Editing a minibinder against an Lrp/AsnC family regulator

The target is an Lrp/AsnC family transcriptional regulator from Candidatus Bathyarchaeota.

Target sequence: MPIAFVLINAEIGSEGEVLQALRDIEGIEEAYSVYGVYDIVAKVKAESMDKLKDIVTWRIRRLNKVRSTLTMIVIEEMQR

Starting binder sequence: GKTITPSVDDPDATEEEKRARAEALAKFFGEPSGDDVTITFDGDTATFTTPDGSDDDYDAFMELLLEFAAAR

Folding the sequences together gives this model.
């Protein structure tokens, strides 16, 4: 199954709200609150690459209190 | 090996700032590696190959990401 990792910054004071909203999205496998340069780290799994991109581009970005994301889509290379 | 392509979405950031974030991530995973991690930077995208490990076990990778995110 395709996997992505997302580093998220939330608006100040909204980190808990964003974390809870993330956990309600289908496909969020894990989500952790972090105290540092980023606020949240999330692991996303989906049935297809198209669904994965839909989650990370639309579902997460459309959360009201998300300021920015850094998305890492994992690609397996069999010959490297 | 696995390739990760970072993508930054920040409507308030310049392209230079976005590139710096992707570059910092790529450098973090390339620099502390005890094994062969190869990083190639092309615009906003960095590609790196992690050591060959379990494809379904991302616990170690998640721990590294948590360390990166907590950096000052």
């Amino acid at each position: 199954m395709p996997i992505a990792f997302v580093l998220i910054n939330a608006e100040i004071g909204s980190e808990g709200e964003v974390l809870q909203a993330l956990r309600d999205i289908e496909g969020i496998e894990e989500a952790y609150s972090v105290y540092g340069v980023y606020d949240i780290v999330a692991k996303v799994k989906a049935e297809s690459m198209d669904k994965l991109k839909d989650i990370v581009t639309w579902r997460i970005r459309r959360l009201n209190k998300v300021r920015s994301t850094l998305t890492m889509i994992v690609i397996e290379e069999m010959q490297r | 090996g696995k390739t990760i392509t970072p993508s930054v979405d920040d409507p308030d950031a310049t392209e230079e700032e976005k590139r710096a974030r992707a570059e910092a991530l790529a450098k973090f995973f390339g620099e502390p590696s005890g094994d062969d991690v190869t990083i190639t930077f092309d615009g906003d995208t960095a590609t790196f190959t992690t050591p060959d490990g379990s494809d379904d076990d991302y616990d170690a990778f998640m721990e590294l990401l948590l360390e990166f995110a907590a950096a000052r």

All structures and effects on binding described here are computed by a model, not measured.

What happens if the starting binder takes T3V+D55E? By the model it becomes less likely to bind, and the edits are dropped. In the binder's first strand, V3 keeps the backbone hydrogen bond to target I75. Loop residue D55 sits near the like charge of target E76, whereas E55 forms salt bridges with target K43 and K45. However, binder V8 loses target L70, and binder D9 trades its salt bridge with target R61 for a backbone hydrogen bond. These losses may outweigh the new charge pairs.

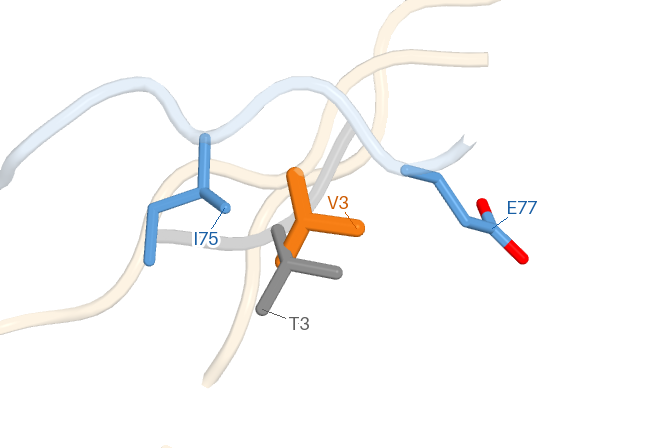
T3V near target I75 and E77, with the old side chain gray, the new one orange and target residues blue. Each close-up shows one of several predicted models, with close polar atoms joined by dashes; the description keeps to bonds found in a majority of the models.

How does P6V+F61Y fare on the same starting binder? The model finds it more likely to bind, making it the best design so far. In the first strand, P6 only grazes the target, while V6 rests against target L70. In the second helix, Y61 keeps the contact with target F5 and adds M72 and V74. Binder F29 also reaches target M72, though contacts with target E77 and V41 are lost elsewhere. Valine generally suits a strand better than proline, but either edit could account for the gain.

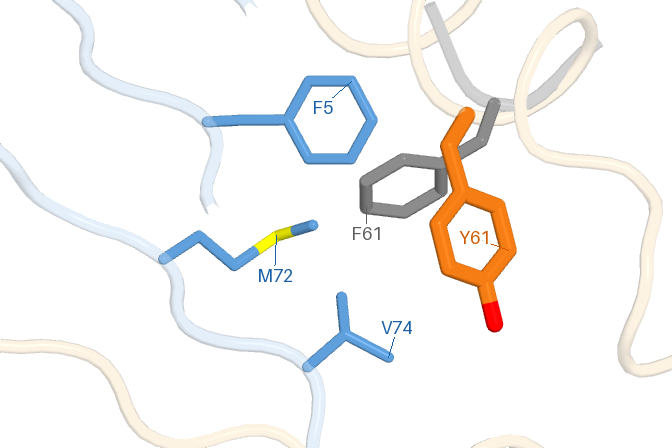
F61Y beside target F5, M72 and V74.

What follows from adding P11W+Y58W+M62R? Binding becomes far less likely in the model, so none is kept. Beforehand, binder P11 skims target R67, binder Y58 lies against target I3, F5 and V74, and binder M62 nestles among target F5, Y32, V41 and K43. The variant cannot be placed reliably, so its contacts are unknown. Putting arginine in a largely hydrophobic site beside a lysine is one plausible cause.

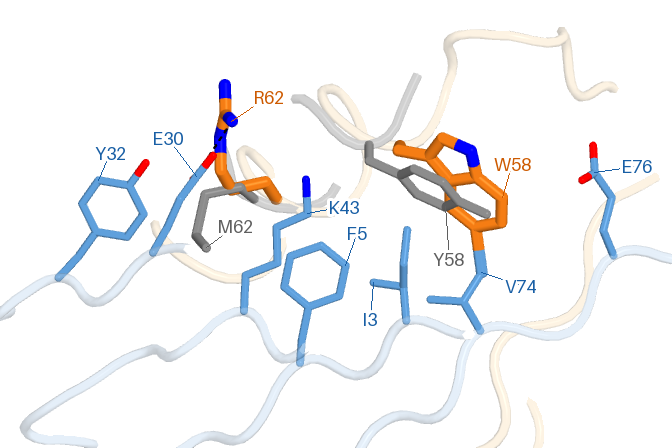
M62R and Y58W with target I3, F5, Y32, K43 and V74.

Would S7A+L25F+Y58E change the prediction? The likelihood of binding stays about the same, and the best design so far stands. Binder A7 retains the backbone bond to target T71, and F25, in the first helix, adds target L70 to its contact with M72. Binder E58 gives up target F5, V74 and a hydrogen bond to E76. It gains salt bridges with target K43 and K45 but approaches the like charge of E29. Gains and costs may cancel.

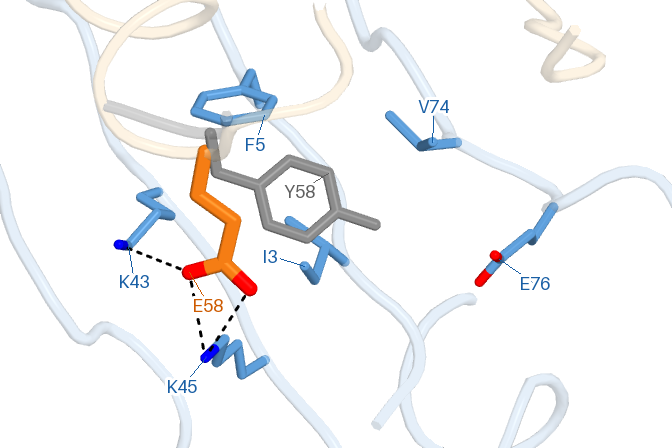
Y58E among target I3, F5, K43, K45, V74 and E76.

What if that glutamate comes as part of T3V+Y58E+A71M? This design is more likely to bind, by the model, and all three edits carry forward. Binder E58 again exchanges most of tyrosine's contacts for salt bridges with target K43 and K45, while staying against I3. Binder V3 meets target I75 as threonine does, and M71, like alanine, only brushes target V37. The salt bridges are the clearest change, but they also appear in the previous step, so the accompanying edits seem to matter.

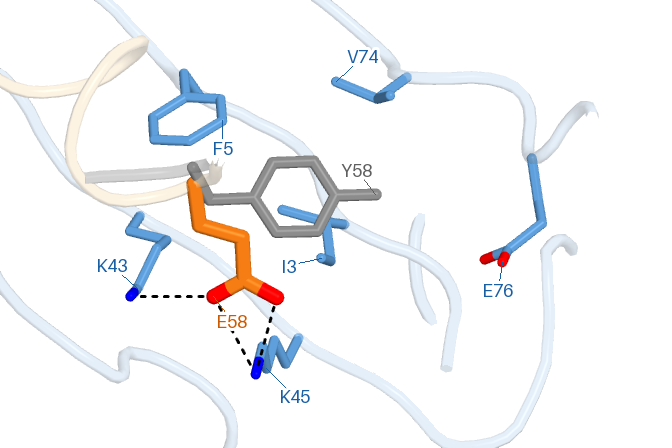
Y58E with target K43 and K45, alongside I3, F5, V74 and E76.

Where does G1S+I4V+D59Y take this design? It raises the modelled likelihood of binding and becomes the best design so far. Binder position 1 remains at the fringe of target E77. Binder V4 contacts both target M72 and V74, where I4 has only M72, although binder L65 loses M72. Binder Y59 hardly meets target K43, but the edit removes an aspartate close to target E30. Relief of that repulsion and a better strand fit could both contribute.

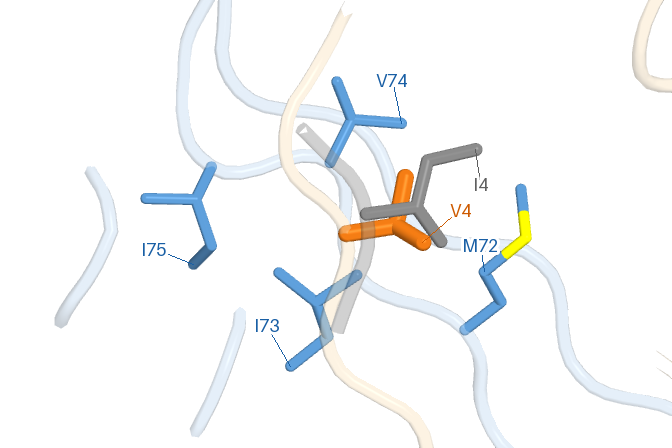
I4V beside target M72, I73, V74 and I75.

How does the end of the second helix respond to L66M+A69L+A70Q? The model rates the variant less likely to bind, and it is set aside. Binder M66 leaves target Y32 and V41 for V34. Binder L69 gains target L7 but loses alanine's backbone hydrogen bonds to target V37 and Y38, while Q70 finds no lasting contact. A larger side chain at position 69 may hold the backbone away from the target loop.

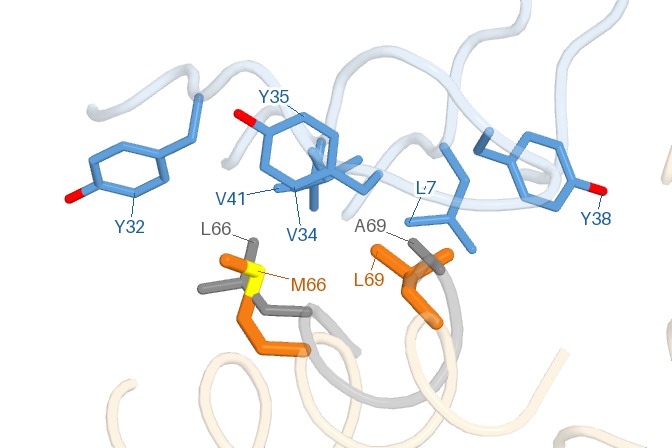
A69L and L66M with target L7, Y32, V34, Y38 and V41.

And what of V3R+P11E+A69Y? Predicted binding is far less likely, so the edits are discarded. In the best design so far, binder V3 bonds to the backbone of target I75, P11 skims target R67, and A69 fits against target V34 and Y38. No trustworthy arrangement emerges for the variant. Crowding by tyrosine would agree with the previous step, though the two new charges could also be responsible.

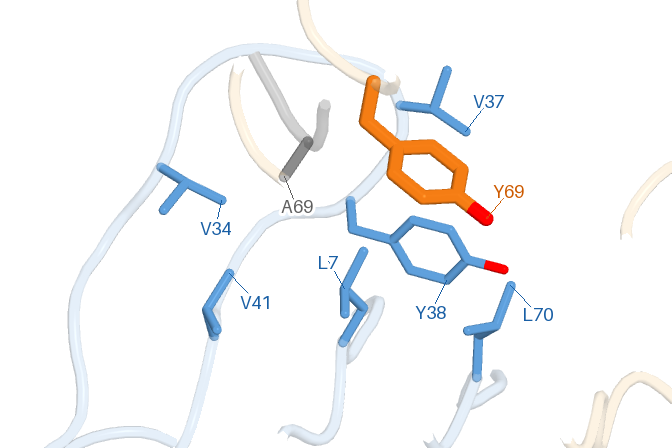
A69Y with target L7, V34, V37, Y38, V41 and L70.

What does K2I+A22Y do? It leaves the binder less likely to bind, according to the model, and is not retained. Binder I2 keeps lysine's contact with target V74 and adds E77, while position 22, in the first helix, has no consistent target contact before or after. Elsewhere, binder Y61 loses target M72 and V74, which may be the more costly change.

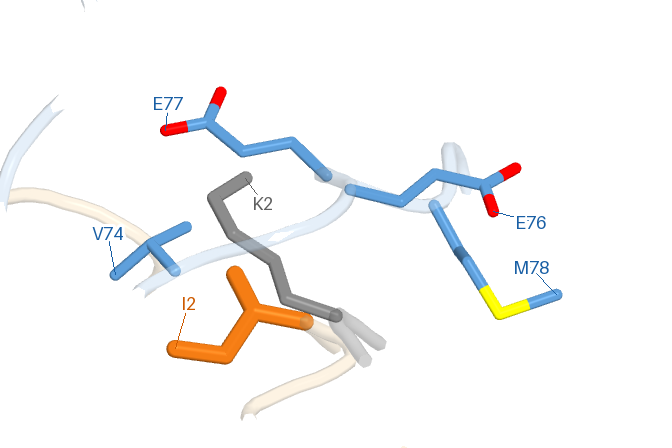
K2I near target V74, E76, E77 and M78.

Does V4L+T5R+L65M shift the balance? The model sees about the same chance of binding, and nothing carries forward. Binder L4 touches target M72 and V74 as valine does. Binder R5 keeps the backbone bond to target I73 and adds contact with I75, but brings its charge near target K53. Binder M65 extends from target F5 to L7 and M72, while Y61 loses target M72 and M62 loses target K43. This looks like an even trade.

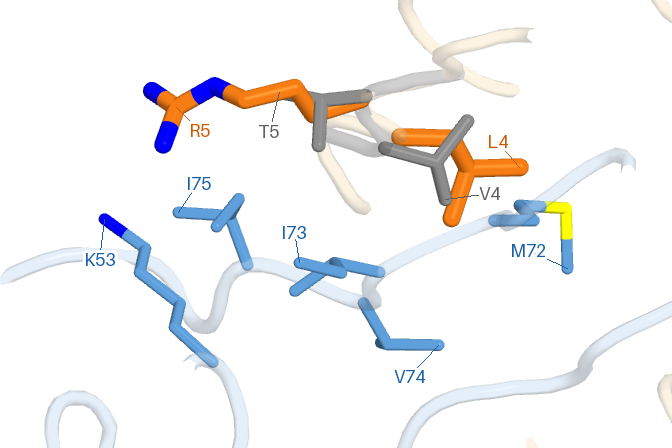
T5R and V4L with target K53, M72, I73, V74 and I75.

What should we expect from P11I+Y59D+Y61L? By the model, the result is far less likely to bind, and the best design so far stays. Binder I11 makes no stable target contact, and D59 restores the negative charge near target E30. Binder L61 keeps target F5 but lacks tyrosine's reach to M72 and V74, and binder V4 loses V74 too. Renewed repulsion and thinner hydrophobic coverage may add up.

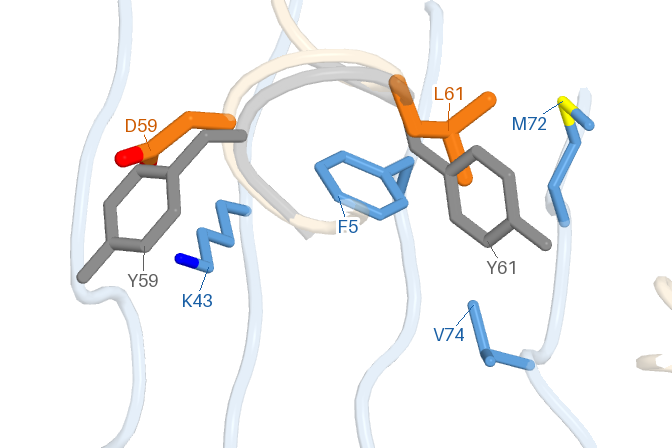
Y61L and Y59D with target F5, K43, M72 and V74.

What happens when two earlier edits meet in K2I+V4L? The computed likelihood of binding is essentially unchanged, and neither is adopted. Binder I2 now only grazes target V74 and I75, while L4 preserves the contacts with target M72 and V74. Lysine at position 2 thus seems dispensable, which casts suspicion on A22Y in the earlier pairing without isolating it.

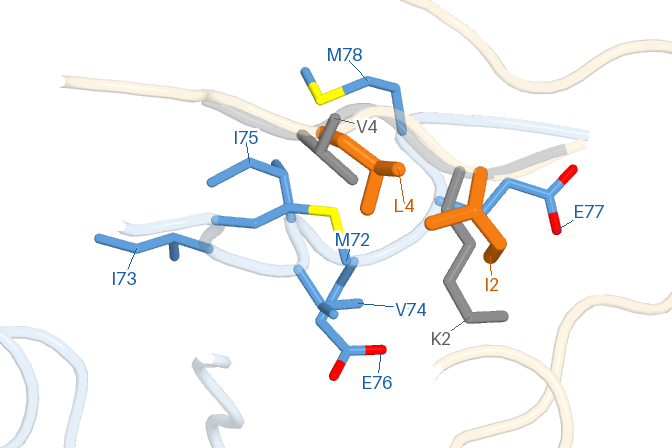
V4L and K2I along target residues M72 to M78.

How do two methionines, R21M+F68M, work out? The model judges binding far less likely, and both are rejected. Binder M21 settles against target L70, which arginine only skims, but M68 loses most of phenylalanine's contact with target L7. Binder V4 also loses target V74, and binder M71 loses a backbone bond to target V37. The aromatic ring may help seat the end of the helix in a way that a flexible chain cannot.

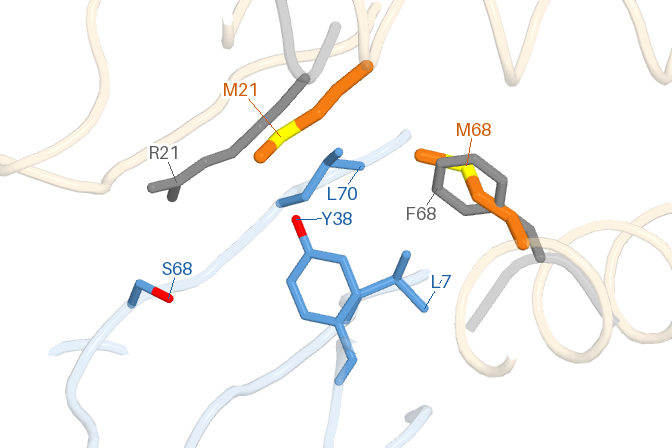
F68M and R21M near target L7, Y38, S68 and L70.

What comes of V3I+R21Y+L66V? This variant is less likely to bind in the model and is left behind. Binder I3 keeps the backbone bond to target I75, and Y21 remains marginal to the interface. The shorter V66 holds target V41 but loses Y32, and binder M62 loses target K43. Both replacements tried for L66 give up target Y32, suggesting that leucine's shape suits this spot.

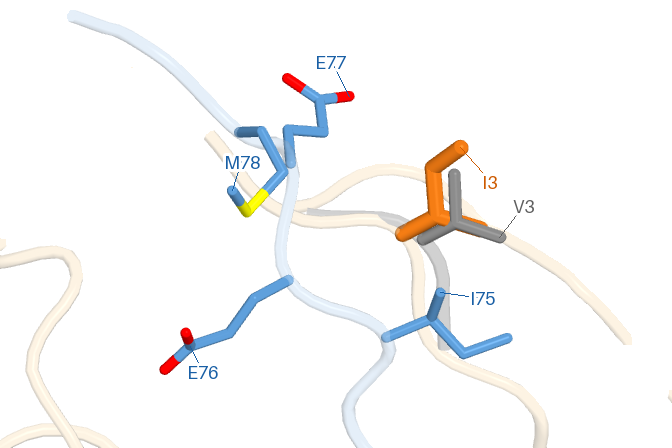
V3I beside target I75, E76, E77 and M78.

Where does T49V+E58F+A69M lead? The predicted chance of binding falls sharply, so the edits are dropped. Binder position 49, in the third strand, has no persistent target contact either way. Binder F58 touches target V74 but forfeits the salt bridges to K43 and K45. Binder M69 moves from target V34 and Y38 to L7, losing the backbone bonds to the loop. The whole binder shifts, perhaps because its second helix is disturbed at both ends.

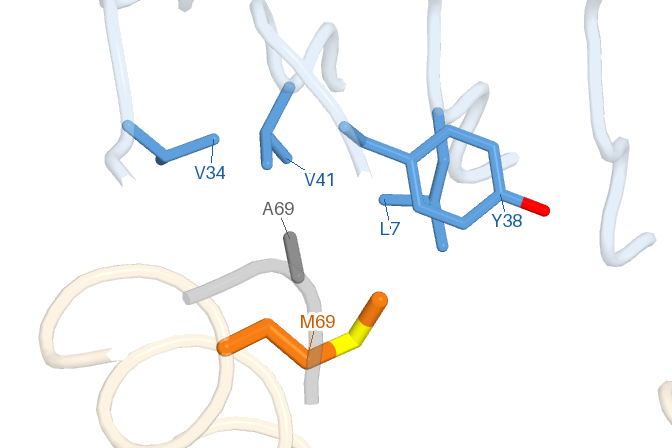
A69M with target L7, V34, Y38 and V41.

What is the effect of S1D+A69R? The binder is far less likely to bind, by the model, and the pair is not kept. Binder S1 has only a glancing contact with target E77, whereas A69 lies snugly against the target loop. The variant has no dependable placement, but a lack of room for arginine would fit the other edits at position 69.

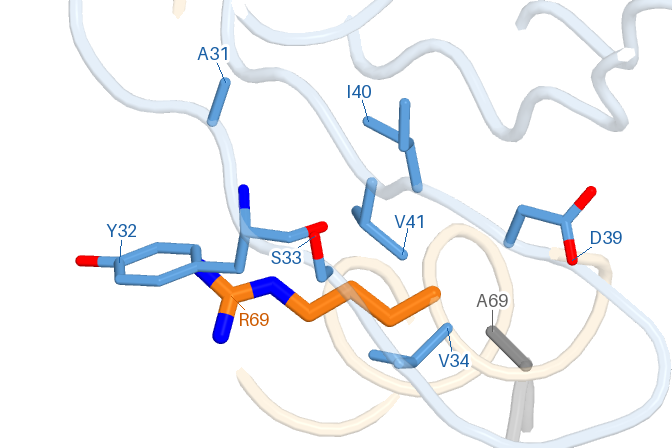
A69R, with the variant laid onto the earlier design's pose, near target Y32, V34, D39 and V41.

How about L25W+D52F? Modelled binding becomes far less likely, and the best design so far is unchanged. Binder W25 keeps leucine's contact with target M72 and adds L7 and L70, while loop position 52 makes no regular target contact in either form. The contacts do not explain this result.

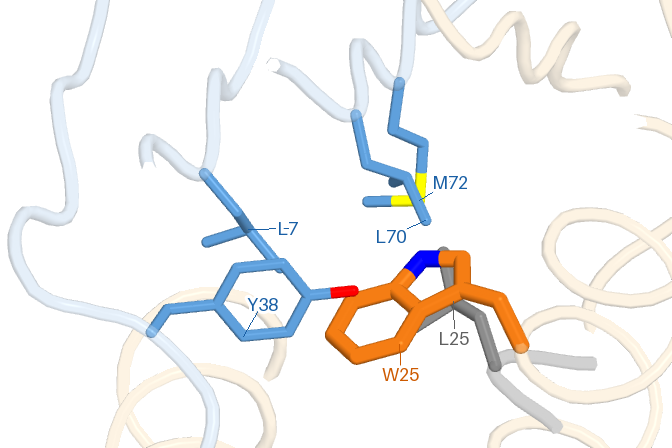
L25W among target L7, Y38, L70 and M72.

The best design overall carries G1S+T3V+I4V+P6V+Y58E+D59Y+F61Y+A71M. The model finds it far more likely to bind than the starting binder and is confident of its interface.

Final binder sequence: SKVVTVSVDDPDATEEEKRARAEALAKFFGEPSGDDVTITFDGDTATFTTPDGSDDDEYAYMELLLEFAAMR

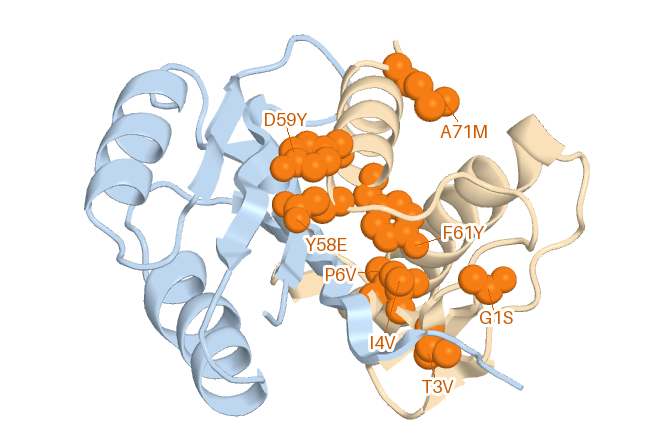
The final complex, with the target pale blue, the binder pale orange and side chains that differ from the start as orange spheres.

What, then, does this target want? The predictions favor a binder strand whose positions 3, 5, 7 and 9 make backbone hydrogen bonds to target I75, I73, T71 and T69, with D9 also pairing with target R61. Between them, valines at 4, 6 and 8 cover target V74, M72 and L70, and leucine appears acceptable at 4. Binder L25 and F29 add cover over target M72.

Along the second helix, the predictions favor glutamate at 58 facing target K43 and K45, and an uncharged residue at 59 near target E30. They favor aromatic rings at 61, over target F5, M72 and V74, and at 68, against target L7. Hydrophobic M62, L65 and L66 cover target F5, Y32 and V41, and a small alanine at 69 appears to let the backbone bond to target V37 and Y38.

The predictions argue against enlarging binder A69, removing the rings at 61 or 68, replacing L66, or putting arginine at 62 or tryptophan at 25. Every replacement of binder P11 also accompanies a large predicted setback, despite its slight contact. Because the edits always come in groups, these preferences are inferences, and extra contacts alone do not reliably make a design more likely to bind in the model.